The target is a DUF721 domain-containing protein from an unclassified member of the Acidobacteriota. Its binding site is a largely helical surface with adjoining loops.

Target sequence, possibly one domain of the protein: MVPIQHFAGSVLAELVRRQPASKERTSFAWSLAVGPALARVTTVELDQGVLAVRAKDRRWIPEIERARDVVLQKMQQLLGRDEVKKIKTRH

Starting binder, a 123-residue nanobody: EVQLVESGGGLVKPGGSLRLSCAASGFTFSDYIRAWFRQAPGKEREFVSAISTNGSFLYADSVKGRFTISRDNAKNSLYLQMNSLRAEDTAVYYCAAMKQVFGDDYNTGALVWGQGTLVTVSS

A model of the two together, with the target as the first chain:
């Protein structure tokens, strides 16, 4: 079969959605939602609907806060609407 | 201009090992989510493994524990170490790269595919 060039964002989102819940799935979904610059300087954990985002430096927190609603929506699309209710930032 | 070229496929006996390589040219691979997919004859292309820009990785359940994804950013390359190979691992293996831009619609990301490398696991 010949490979087809597509915009594959929805394909990778579907792939992530079908993975069992795990820290790896959550971290991978985060990297899709925020892009490489923020992904390199943050880590995430998901617990009971709260996505806790730890920034390596407090200076990144305003950028995360500015994007909060868009990123929350993307995380809900990737992991499930009921699985992510809100984002909290720390450090 | 942008290319992904896979290599390392071949014929191997069950229980054997192969290492696949994927070399990227025309772009900086480390800015992309990098993935391996495979397609067996008569089947749809299926996910094998991916590594994100922050180093997070995923594996399909069927390969977890046997396959290891890795990268060498200095060589602009992605690898798949395949151990304990089985007949059902026979497929054409494809390298893929996807870029997401923060704030953009998720569905507008760019995707690049390689041409594939054949892995045959047979007695």
């Amino acid at each position: 079969m010949v490979p087809i060039q597509h915009f594959a964002g929805s394909v990778l989102a579907e792939l992530v959605r079908r993975q069992p819940a795990s820290k790896e799935r959550t971290s991978f979904a985060w990297s899709l939602a925020v892009g490489p610059a923020l992904a390199r300087v943050t880590t995430v954990e998901l617990d009971q609907g709260v996505l806790a985002v730890r920034a390596k430096d407090r200076r990144w927190i305003p950028e995360i806060e500015r994007a909060r609603d868009v990123v929350l929506q993307k995380m809900q699309q990737l992991l499930g609407r009921d699985e992510v209710k809100k984002i909290k930032t720390r450090h | 201009e942008v290319q992904l070229v896979e290599s390392g496929g071949g014929l191997v006996k069950p229980g054997g090992s192969l290492r696949l390589s994927c070399a990227a040219s025309g772009f900086t691979f480390s800015d992309y989510i990098r993935a391996w997919f495979r397609q067996a004859p008569g089947k749809e292309r299926e996910f094998v493994s991916a590594i994100s820009t922050n180093g997070s990785f995923l594996y399909a359940d069927s390969v977890k524990g046997r396959f290891t994804i890795s990268r060498d950013n200095a060589k602009n390359s992605l690898y798949l170490q395949m151990n304990s190979l089985r007949a059902e691992d026979t497929a054409v293996y494809y390298c893929a790269a996807m870029k997401q831009v923060f704030g953009d619609d998720y569905n507008t990301g760019a995707l690049v595919w390689g041409q594939g490398t054949l892995v045959t696991v047979s007695s």

Numbering runs sequentially along each chain, not by an antibody scheme. Every structure and outcome here is computed, and none is confirmed by experiment. Edits are always to the binder, and each variant is compared with the parent sequence, the best design up to that point.

## Variant 1

N54 in CDR2 touches target A39, and M98 in CDR3 touches target A8 and L12. Does N54S+M98S give the target a stronger predicted partner?

Result: No, an equivalent one, so the parent sequence stays. The pose shifts: S54 meets target P36, S98 only grazes target L12, and binder S56 loses its hydrogen bond to target S27. Neither original side chain seems essential.

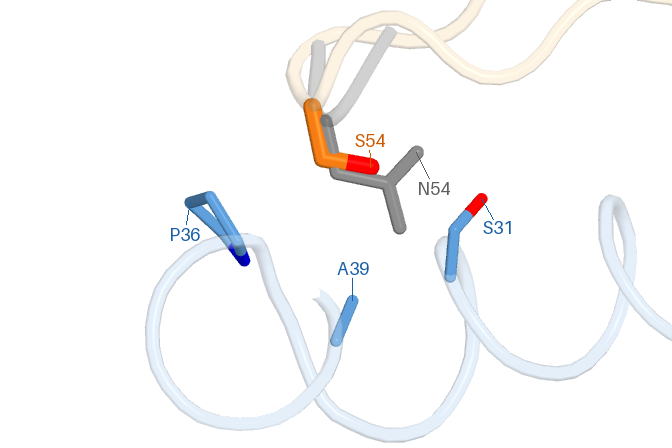
N54S is shown near target S31, P36 and A39, with the old side chain gray, the new one orange and target residues blue. In every panel, a dashed line is a polar contact in that particular model; the text counts only contacts that most of the models share.

## Variant 2

S52 in CDR2 lies against target F28, and Y106 in CDR3 against target A13 and L78. With S52F+Y106V, does predicted binding go down?

Result: Yes, it drops. No reliable pose emerges. Phenylalanine may crowd target F28, or valine may fall short of the tyrosine's contacts.

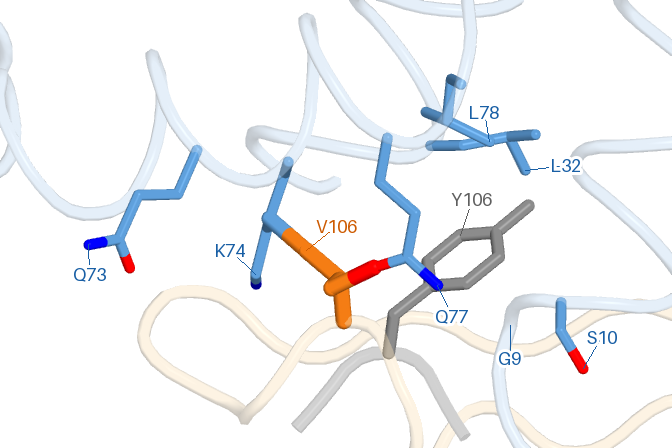
Y106V is shown with target G9, L32, K74, Q77 and L78.

## Variant 3

In CDR2, A50 rests on target F28 and Y59 brushes target Q19. Would A50H+Y59K make the binder better?

Result: Probably not; it looks worse in the prediction. Its placement is uncertain, but histidine may be too large for the space alanine fills.

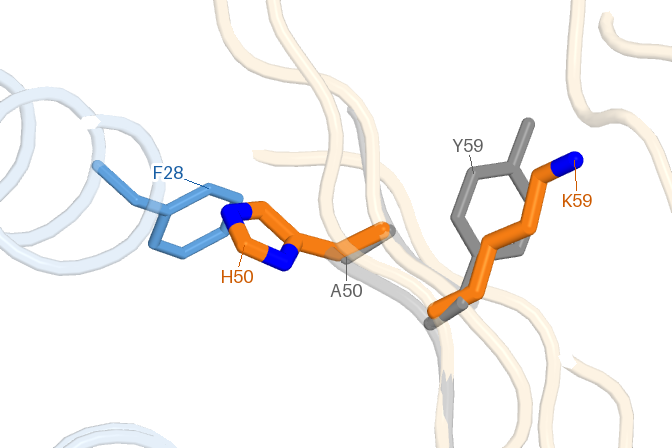
A50H+Y59K is overlaid on the parent's pose beside target F28.

## Variant 4

L58 in CDR2 nestles among target V16, Q19 and F28, while Q100 in CDR3 skims target L32, G35 and P36. Which way does L58Y+Q100M shift predicted affinity?

Result: Downward, and steeply. There is no dependable pose to inspect, though tyrosine plausibly overfills the leucine's niche.

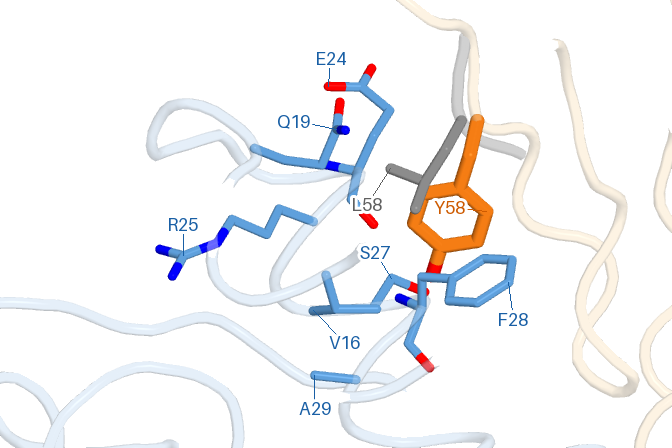
L58Y is overlaid on the parent's pose near target V16, Q19 and F28.

## Variant 5

I51 in CDR2 grazes target F28, which binder L58 also contacts. Does I51Q+L58E make a stronger predicted partner?

Result: No, a much weaker one. The pose is unresolved, but burying a charge beside target V16 and F28 would probably be costly.

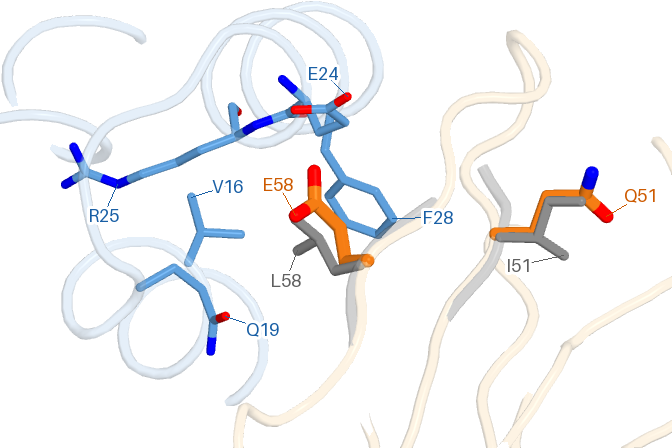
I51Q+L58E is overlaid on the parent's pose near target V16, Q19 and F28.

## Variant 6

Binder S52 meets target F28, and binder M98 meets target A8 and L12. With S52I+M98I, does modelled binding fall?

Result: Yes, it falls, and the binder cannot be placed reliably. Isoleucine branches close to the backbone and may fit poorly at either position.

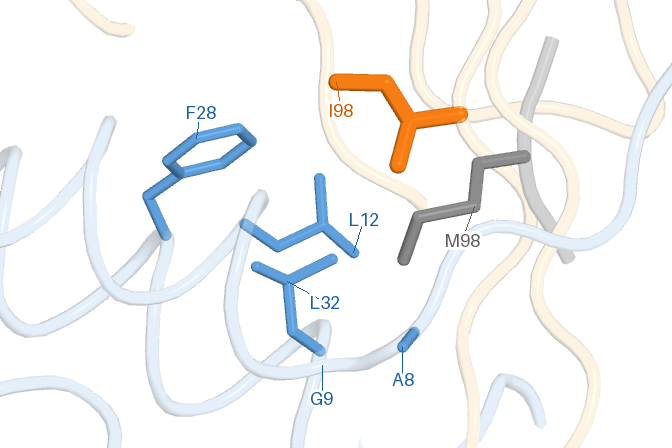
M98I is shown with target A8, G9, L12, F28 and L32.

## Variant 7

Binder S52 sits against target F28, while N107 in CDR3 lightly touches target F7, G9 and S10. Would S52A+N107S improve the binder?

Result: Probably not; the prediction looks unchanged, and neither edit is kept. A52 still contacts target F28, S107 brushes target H6, and binder T53 gains a hydrogen bond to target S31. Small size may matter more than the hydroxyl at position 52.

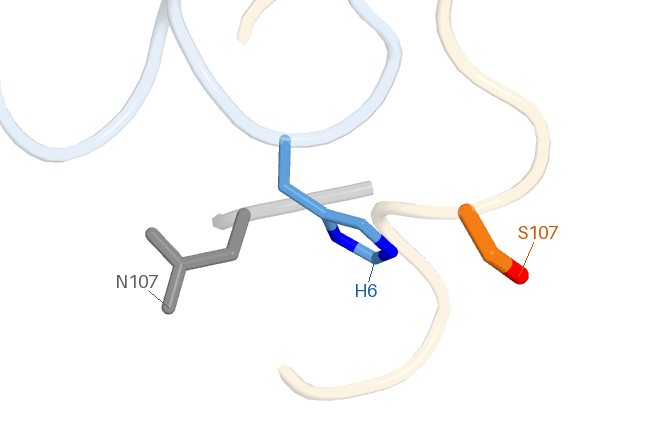
N107S is shown beside target H6.

## Variant 8

Binder N54 contacts target A39, and binder Y106 contacts target A13 and L78. In which direction does N54R+Y106F move expected affinity?

Result: Downward. With no trustworthy pose, the cost could lie in arginine's bulk and charge or in the missing tyrosine hydroxyl.

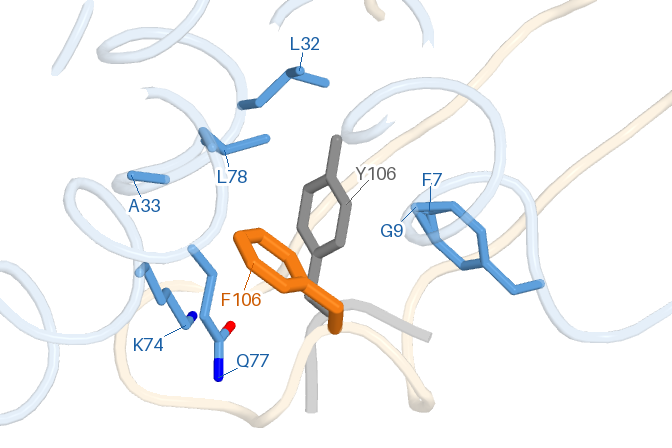
Y106F is shown with target L32, K74, Q77 and L78.

## Variant 9

Binder I51 skims target F28, and binder L58 lies among target V16, Q19 and F28. Is I51N+L58H predicted to be a stronger partner than the parent sequence?

Result: No, a far weaker one, with an uncertain pose. Every replacement of L58 accompanies a large loss, which suggests that this mostly nonpolar patch suits leucine, although none is tested alone.

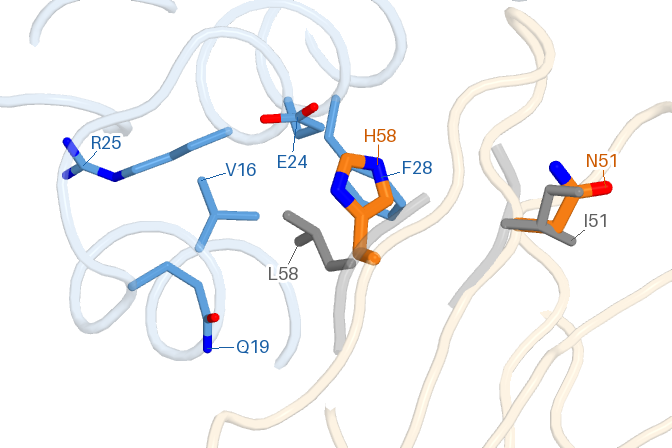
I51N+L58H is overlaid on the parent's pose near target V16, Q19 and F28.

## Variant 10

Q100 in CDR3 makes only glancing contact with target L32, G35 and P36. With Q100F, does predicted binding go down?

Result: No, it rises greatly, and Q100F enters the parent sequence. F100 lies against target G9 and L32, where glycine's lack of a side chain probably leaves room for a flat, nonpolar ring. Nearby, binder V101 reaches target G35, and binder F102 trades target V34 for A13 and forms a backbone hydrogen bond with target L32. This resettling of the loop may contribute too.

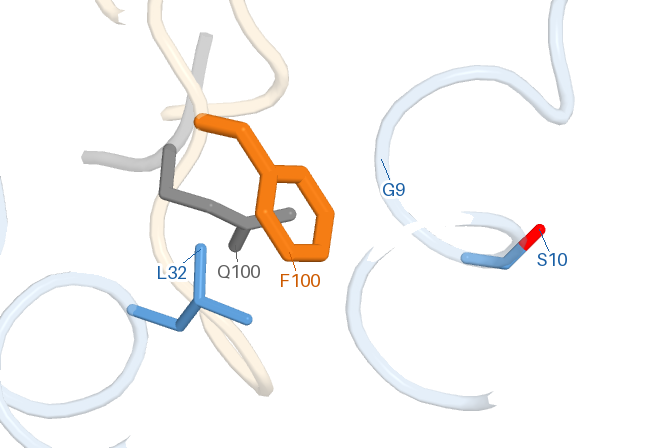
Q100F is shown with target G9, S10 and L32.

## Variant 11

In CDR3, F102 now contacts target A13, L32, K74, Q77 and L78, and D104 forms a salt bridge with target K74. Would F102Y+D104S make the binder better?

Result: Probably not; it is computed to be about the same, so the parent sequence stays. Y102 keeps those contacts and adds hydrogen bonds to target R17 and Q77, while S104 loses the salt bridge. The changes may cancel, or each may matter little.

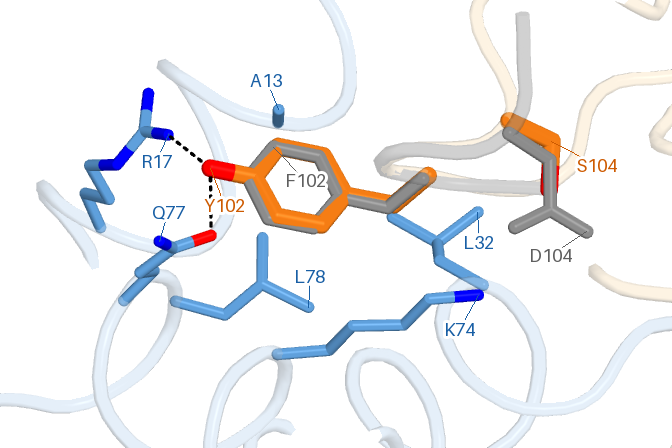
F102Y+D104S is shown with target A13, R17, L32, K74, Q77 and L78.

## Variant 12

Binder S52 touches target F28 and hydrogen-bonds to target S31, while binder F100 covers target G9 and L32. Which way does S52H+F100S shift modelled affinity?

Result: Sharply downward. S100 only grazes target G35 and P36. H52 retains contact with target F28 and S31, but binder N54 and S56 lose hydrogen bonds to target S27 and F28, respectively. Losing the F100 ring is a likely cause, perhaps compounded by crowding in CDR2.

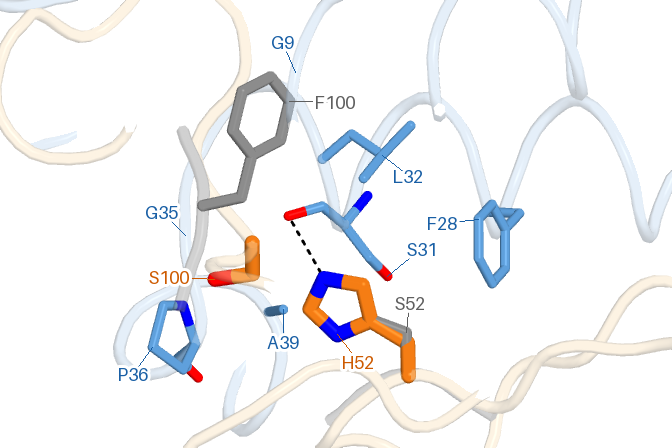
S52H+F100S is shown with target G9, F28, S31, L32, G35 and P36.

## Variant 13

V101 in CDR3 rests on target G35. Does V101W give the target a stronger predicted partner?

Result: No, a weaker one. W101 reaches target G35 and P36, but binder F102 loses its packing against target A13 and L32 and its hydrogen bond to target K74. The large ring seems to displace a more useful neighbour.

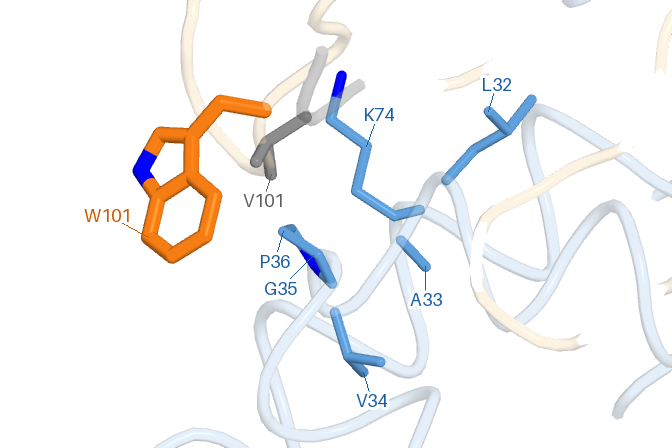
V101W is shown with target L32, G35, P36 and K74.

## Variant 14

D31 in CDR1 forms a salt bridge with target R40. With D31T, does computed binding drop?

Result: Yes, by a large margin. T31 has no lasting target contact, and binder V101 slips off target G35. Neutral threonine cannot replace the charge pair, which probably explains the loss.

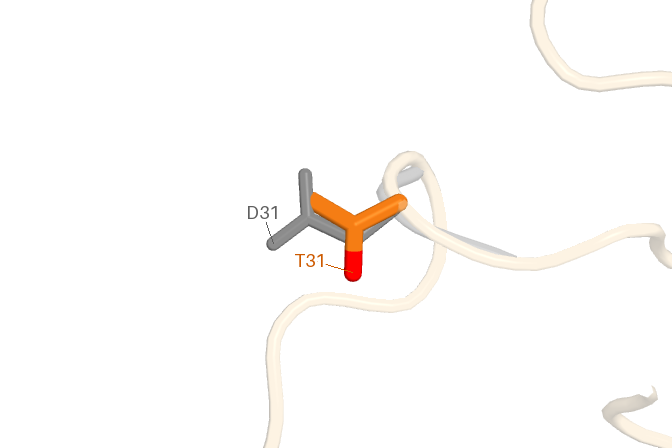
D31T is shown with no target residue near enough to draw.

## Variant 15

R34 in CDR1 has no consistent target contact, while F57 in CDR2 leans on target E24 and hydrogen-bonds to it through the binder's backbone. Would R34M+F57A improve the binder?

Result: Probably, yes; the prediction improves, and both edits join the parent sequence. M34 stays off the target, and A57 merely brushes target E24 and F28. The pose shifts, bringing binder D31 against target P36 and adding hydrogen bonds from binder S30 to target R40 and from binder S56 to target S27, while some other contacts lapse. The edited residues' own contacts do not explain the gain, which may be indirect.

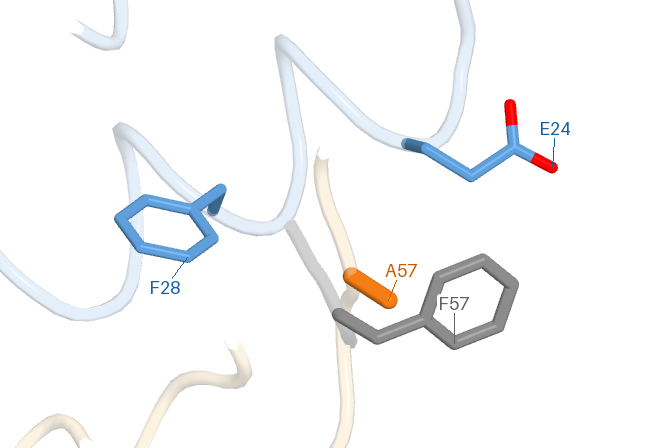
F57A is shown with target E24 and F28.

## Variant 16

In CDR3, M98 contacts target L12, and L111 just reaches target I4 and F7. In which direction does M98K+L111S move predicted affinity?

Result: Upward, and both edits are kept. K98 lies along target F7, A8 and L12, and S111 meets target F7. In the shifted pose, binder A35 and F37 also reach target F7, with F37 touching target I4 as well. Lysine's long hydrocarbon stem may supply packing while the smaller serine makes room for the target's N-terminal loop, but their contributions cannot be separated.

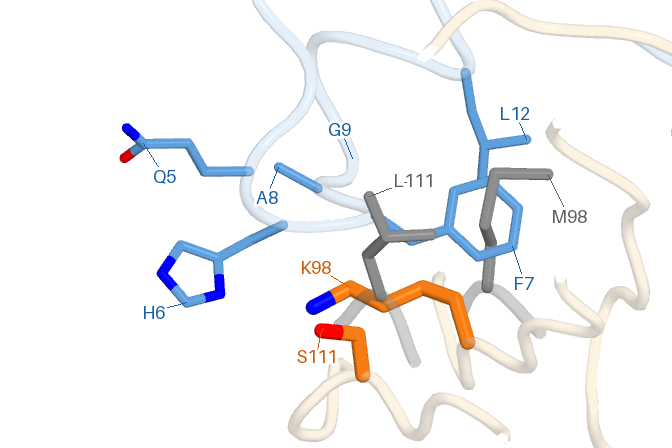
M98K+L111S is shown with target H6, F7, A8 and L12.

## What does this target want from a binder?

The best design carries R34M+F57A+M98K+Q100F+L111S and is predicted to bind far better than the start, with a confidently modelled interface.

Its sequence: EVQLVESGGGLVKPGGSLRLSCAASGFTFSDYIMAWFRQAPGKEREFVSAISTNGSALYADSVKGRFTISRDNAKNSLYLQMNSLRAEDTAVYYCAAKKFVFGDDYNTGASVWGQGTLVTVSS

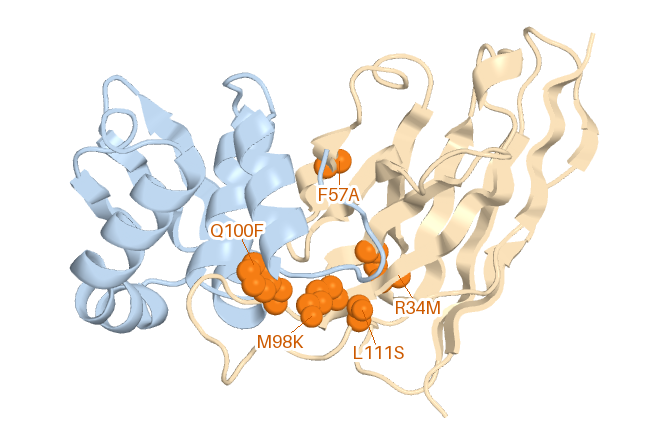
The final complex shows the target in pale blue and the binder in pale orange, with side chains that differ from the start as orange spheres.

The predictions favor nonpolar cover for the target's helices, supported by specific polar contacts. Single edits give the clearest evidence: phenylalanine at binder position 100 against target G9, L12 and L32, and aspartate at 31 opposite target R40. Paired edits suggest keeping leucine at 58 and small residues at 50 and 52, all around target F28. An aromatic ring at 102 spans target A13, L32 and L78. Lysine at 98 with serine at 111 appears to suit target F7, and methionine at 34 with alanine at 57 is likewise favored as a pair.

The predictions argue against losing the charge at 31 or placing tryptophan at 101. Less certainly, they disfavor bulk at 50 or 52 and charged or polar aromatic residues at 58. A larger side chain can add contacts of its own and still leave the predicted interface worse if it dislodges its neighbours.